# Mutating an antibody Fv against a Calditrichota T9SS type A sorting domain-containing protein

Target sequence: MTGVGWAAQNQIFSAADHSLPALQQNQPNPFKYSTRIEYQLPGTNQVILKIYNILGQEIKTLVNEIQNEGIYTVEWDGTDWQGSEVAGGIYFCRLHTGDLVQTRRIILLK

Starting Fv, with heavy chain (HC) and light chain (LC) each numbered sequentially: VH: EVQLVESGGGLVQPGGSLRLSCATSGYSIDDSGMHWMRQAPGKGLEWVAGINPFLDRTSYADSVKGRFTISVDKSKNTLYLQMNSLRAEDTAVYYCARYAQPWVDVRPEDEIVWGQGTLVTVSS VL: DIQMTQSPSSLSASVGDRVTITCRASQDIGTNLNWYQQKPGKAPKLLIYYASFLQSGVPSRFSGSGSGTDYTLTISSLQPEDFATYYCQQDRSTRWTFGAGTKVEIK

Co-folded model of the target and the binder:
């Protein structure tokens, strides 16, 4: 059974014209209830997308799979891997693929 | 390119001291979690100490706590391990390793990087 | 500390064999499990991170699986250069711990 955060994930597949993966700034940011995180893949790759707190501790894994070329949208609802709400503040969204590692700063309002 | 080079190993008598260095290049040490591991001859890998320079926090394996001190010199981009009151069981190859902090963009191959090791022999 | 129990401690296999090594954590570590290969006289080489992700430059015959407490490293078709000792390691905690290692010997 997937948690509530996992059930809110959305994936958009399209043919990307760009040659490099790219992680976009989450929207909305700051966010109160949920935020969308968009990234693109120029080809098939292993993908990990994780949320970290300012102490560098992993809060949640949003994506951990092999994905084909395309554009993806994933939601985070401000919960940890156990489904508990986390404190307001600064978090980091980190995309890891075979081709790059990119991070965006996320601001959660309470 | 991220590189780690350990130095400072050698032969020392029990009760003696050594300071190991890990010279880092290709990144800021402030953007890293840094660790020391060791491997005694014919044995497995053992974690020794870790430091988060951003949070100014350190941690130590119970076997070395009170005798070893992990530190960084940010101006020299260098990690250190001060080893005091050395014992025969501290004989090992010592490795440093770097783990990129989650706020840093890196090449995938630079996420986790190890040095090549430096040998410490504690013998009378 | 999180205990990492690795099995078997050693194994012998022929070139072409499928080899499976297991690692069990004493508590849930999610996907924070790495696999290293170490050849005599060399530093450990990262093979697999986040339990299943292949590090750049590592042959596709290596694969990792598992989450929670049980993890597996698989070599689908053993090659002569795969003769080495393999270690699992957790980085869920800032206090890293390693499995005791599995020595893979070629018959």

All structures and effects on binding were computed rather than measured.

## The heavy-chain loops and CDR-L3

The first candidate, HC G33F, was predicted to be helpful and became the reference. The glycine in CDR-H1 had made no steady contact, whereas phenylalanine packed against target G56. A glycine leaves its backbone exposed, and covering it with a ring may have outweighed the hydrogen bond lost between LC N32 and target E58.

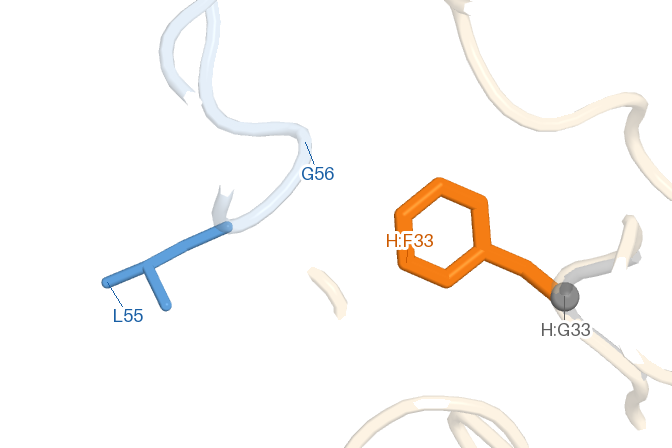
HC G33F near target L55 and G56, with the old side chain in gray, the new one in orange and target residues in blue. Dashes in these pictures mark polar contacts in a single prediction; the text goes by what most predictions agree on, which may be fewer bonds.

HC D105S + LC R92N brought a large predicted loss, leaving no reliable binding pose. In the reference, HC D105 lay against target Q102 and hydrogen-bonded to the backbone of T103, while LC R92 formed a salt bridge with target E58. Both replacements were shorter and uncharged, and either could have been responsible.

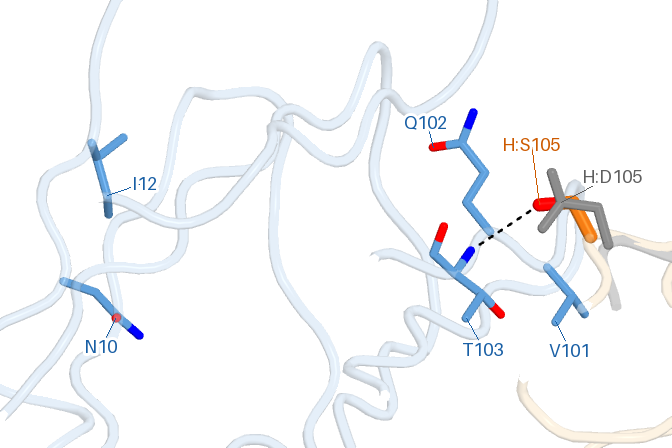
HC D105S with target V101, Q102 and T103.

## The light chain along the target's strands

With HC F54L + LC F53I, the modelled interface was about as good as before, and the reference stayed. HC F54 had only grazed target I54, so leucine had little to lose. LC F53 had covered target Q46, V47, I48, H96 and T97, and isoleucine kept all but V47. LC N32 regained its bond to target E58 and LC S52 met target Q46, but HC V106 lost a backbone hydrogen bond to target V101.

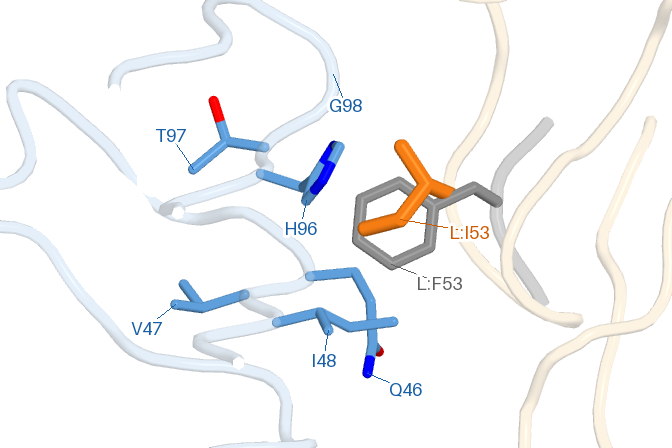
LC F53I with target Q46, V47, I48, H96 and T97.

LC Y50F + LC R92Y was predicted to be harmless, though no improvement, and was not kept. Phenylalanine preserved the tyrosine's packing on target I48 and H96 and added K50, suggesting that the ring mattered more than the hydroxyl. LC Y92 gave up the salt bridge to target E58 and merely brushed W81. Elsewhere, LC N32 bonded to target E58 again, and LC Y49 stopped packing on target H96.

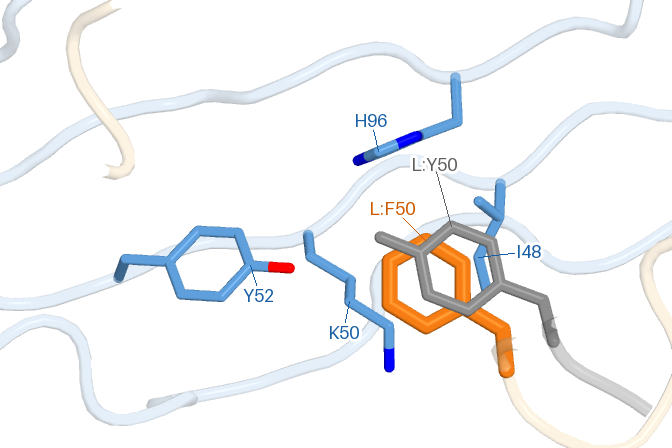
LC Y50F with target I48, K50, Y52 and H96.

The modelled interface deteriorated sharply with HC E111G + LC Y50F, and the complex could no longer be placed with confidence. Glycine removed the carboxylate that paired HC E111 with target R94 and probably loosened CDR-H3. Since LC Y50F had been tolerated in the previous pair, HC E111G was the likelier cause, although it was never tested alone.

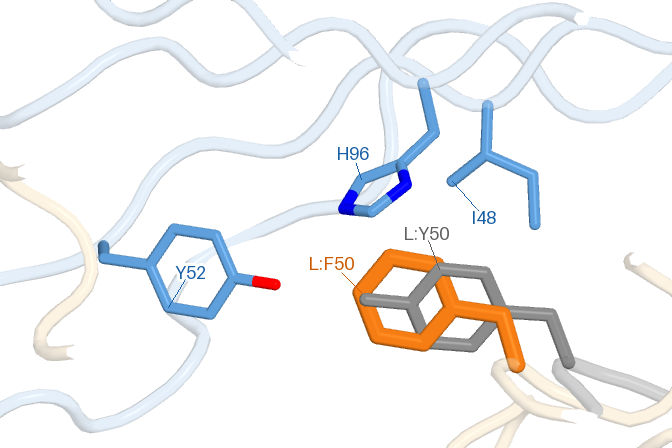
LC Y50F with target I48, Y52 and H96.

## CDR-H3 and the flanking contacts

HC P108Y was predicted to be very harmful and gave no dependable pose. The proline in CDR-H3 had rested against target D99 and L100. A tyrosine was plausibly too bulky for so close an approach.

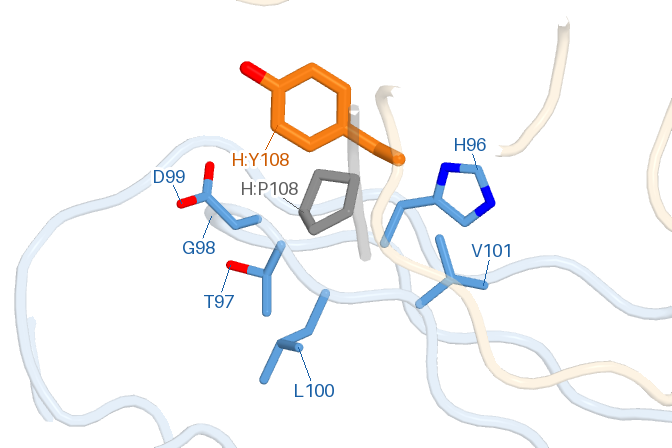
HC P108Y with target G98, D99, L100 and V101.

On its own, LC R92Y was a predicted loss. The salt bridge to target E58 again gave way to a glancing contact with W81, apparently a poor exchange. The earlier neutral pair therefore suggested that LC Y50F had offset this cost.

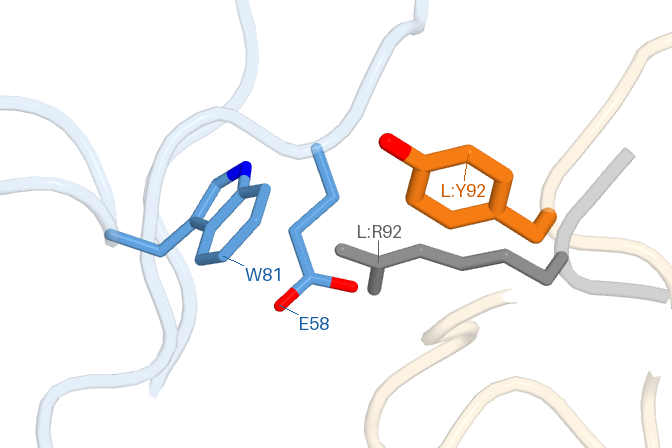
LC R92Y with target E58 and W81.

For HC V104A + HC E111D, the predicted loss was large, and no trustworthy pose emerged. Both positions had engaged target R94, HC V104 through its backbone and HC E111 through a salt bridge. Aspartate kept the charge but may have lacked the reach, while alanine may have supported the loop less well. Their effects could not be separated.

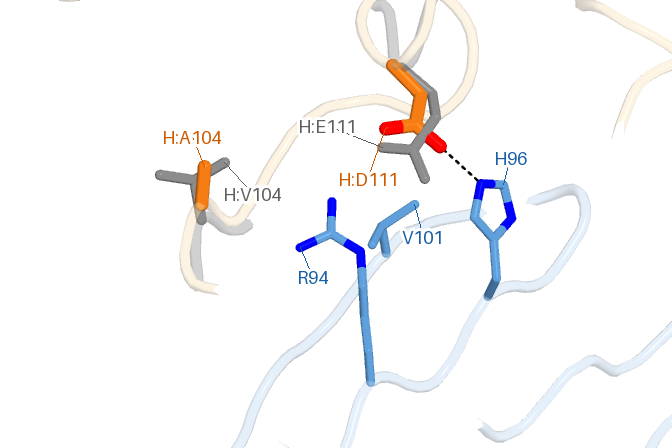
HC E111D + HC V104A with target R94, H96 and V101.

HC L55V + LC F53D made the modelled interface much worse, and the binding mode became uncertain. HC L55 in CDR-H2 had packed against the target's own L55, which a shorter valine might not reach. Aspartate at LC 53 put a charge where a ring had covered target V47, I48 and their neighbours. Either change could have spoiled nonpolar packing.

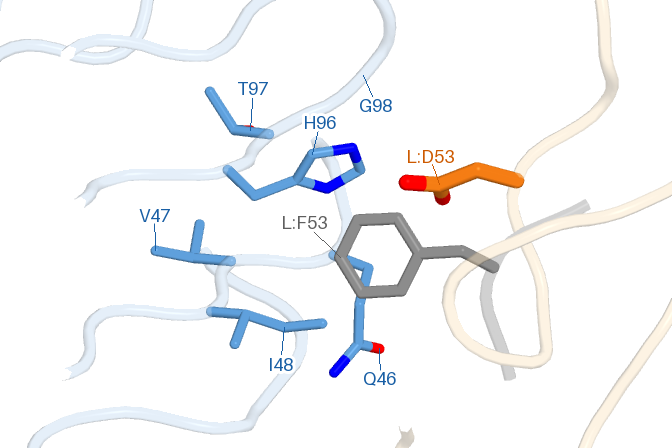
LC F53D with target Q46, V47, I48 and H96.

## CDR-H3 and the light chain's rim

HC Y99R produced a large predicted gain and became the reference. Neither tyrosine nor arginine made steady contact with the target, so direct contacts did not explain the result. HC E111 gained packing on target V101, and LC N32 recovered its hydrogen bond to target E58. The arginine may have acted indirectly, by shaping CDR-H3.

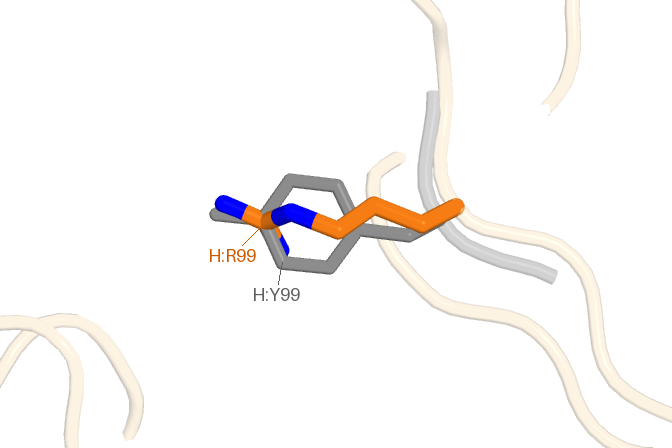
HC Y99R, with no target residue close enough to be drawn.

The candidate LC F53L + LC R92K was predicted to be harmful. Leucine held on to target Q46, I48 and H96 but lost V47 and T97. Lysine, despite its positive charge, only skimmed target E58 and W81, and the backbone bond from HC V106 to target V101 disappeared. Even conservative substitutions could thus thin out the contacts, though neither could be blamed alone.

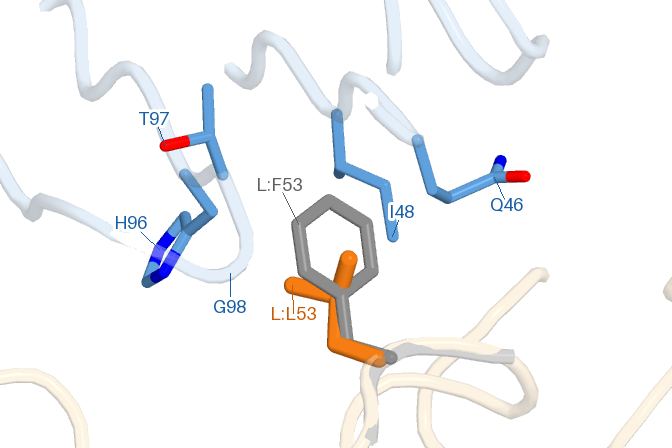
LC F53L with target Q46, I48, H96 and T97.

The modelled interface also deteriorated with HC E109R. This CDR-H3 position had no steady target contact before or after the charge reversal. The salt bridge between LC R92 and target E58 was lost, hinting at an indirect effect.

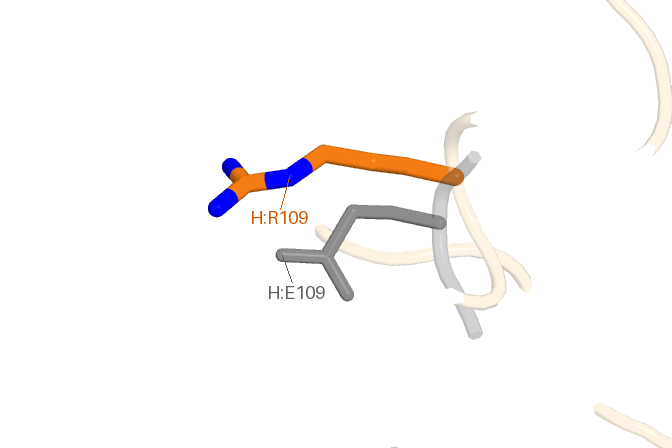
HC E109R, with no target residue near enough to be shown.

HC P108A + HC E109R was a predicted gain, and both mutations entered the reference. Alanine gave up the proline's contact with target L100, but still packed on D99 and formed a backbone-to-backbone hydrogen bond with it. HC R109 again made no steady contact, while packing was lost between HC E111 and target V101 and between LC F53 and target T97.

Because HC E109R alone had been unfavorable, the benefit probably came from HC P108A, at least in this pairing. Unlike proline, alanine has a backbone NH to donate, and unlike the tyrosine tried earlier, it is small enough to let the backbones approach.

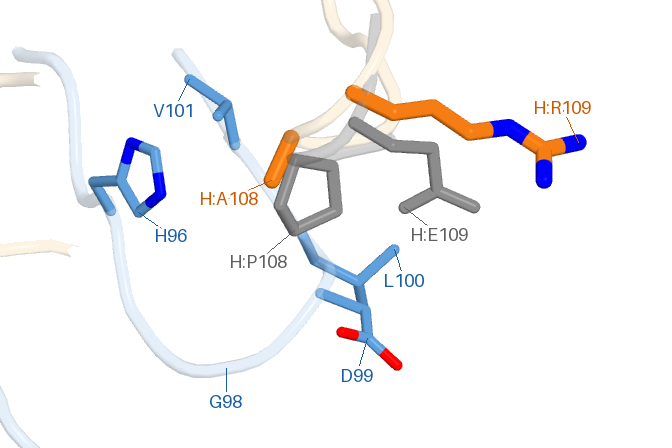
HC P108A + HC E109R with target G98, D99, L100 and V101.

LC Y49P was predicted to be roughly neutral and was not adopted. The framework tyrosine had packed on and hydrogen-bonded to target H96, which proline hardly reached. LC Y50 also lost a hydrogen bond to target Y52. A new backbone bond from LC S52 to target Q46 and renewed packing of LC F53 on target T97 may have compensated.

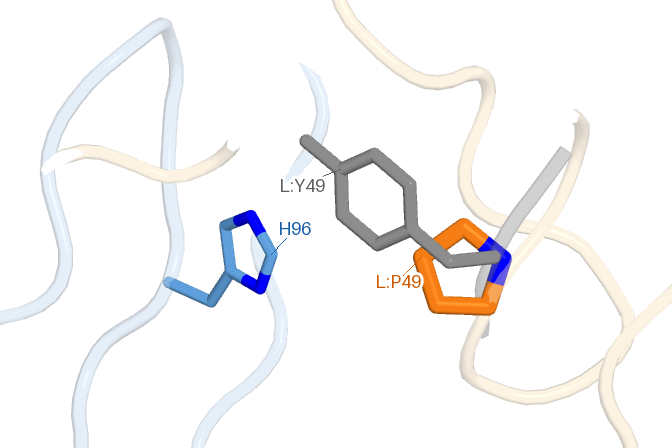
LC Y49P with target H96.

## What the target wants from a binder

The best design carried HC G33F + HC Y99R + HC P108A + HC E109R. Its interface was confidently modelled and predicted to be far better than that of the starting Fv.

Final sequence: VH: EVQLVESGGGLVQPGGSLRLSCATSGYSIDDSFMHWMRQAPGKGLEWVAGINPFLDRTSYADSVKGRFTISVDKSKNTLYLQMNSLRAEDTAVYYCARRAQPWVDVRARDEIVWGQGTLVTVSS VL: DIQMTQSPSSLSASVGDRVTITCRASQDIGTNLNWYQQKPGKAPKLLIYYASFLQSGVPSRFSGSGSGTDYTLTISSLQPEDFATYYCQQDRSTRWTFGAGTKVEIK

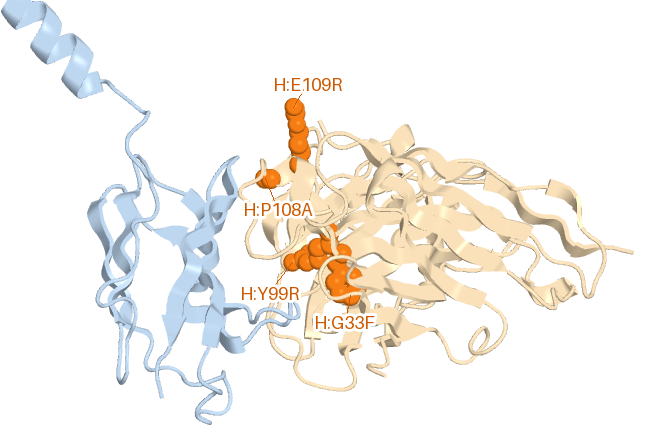
The final complex, with the target in pale blue, the binder in pale orange and side chains differing from the start as orange spheres.

The predictions favored a CDR-H3 that engaged the target largely through its backbone. HC Q101, P102 and V104 hydrogen-bonded to target R94, and HC V106 and A108 paired with the backbone of target V101 and D99. A small residue with a free NH suited HC 108, whereas tyrosine did not. Glutamate at HC 111, opposite target R94, and aspartate at HC 105, beside target T103, appeared worth keeping, although both were changed only in pairs.

Around this core, the predictions favored nonpolar packing: HC P102 and W103 on target F92, HC L55 on target L55, and light-chain rings at 50 and 53 over target I48 and H96. Isoleucine was tolerated at LC 53, while the pair containing aspartate fared badly. Arginine remained the preferred residue at LC 92, although in the final model it packed on target W81 instead of pairing with E58.

Phenylalanine at HC 33 and arginine at HC 99 were also favored, though neither was among the final model's main contacts. The changes to avoid, by these predictions, were bulk at HC 108, shortened acidic side chains in CDR-H3 and, more tentatively, charge against the nonpolar patch around target I48.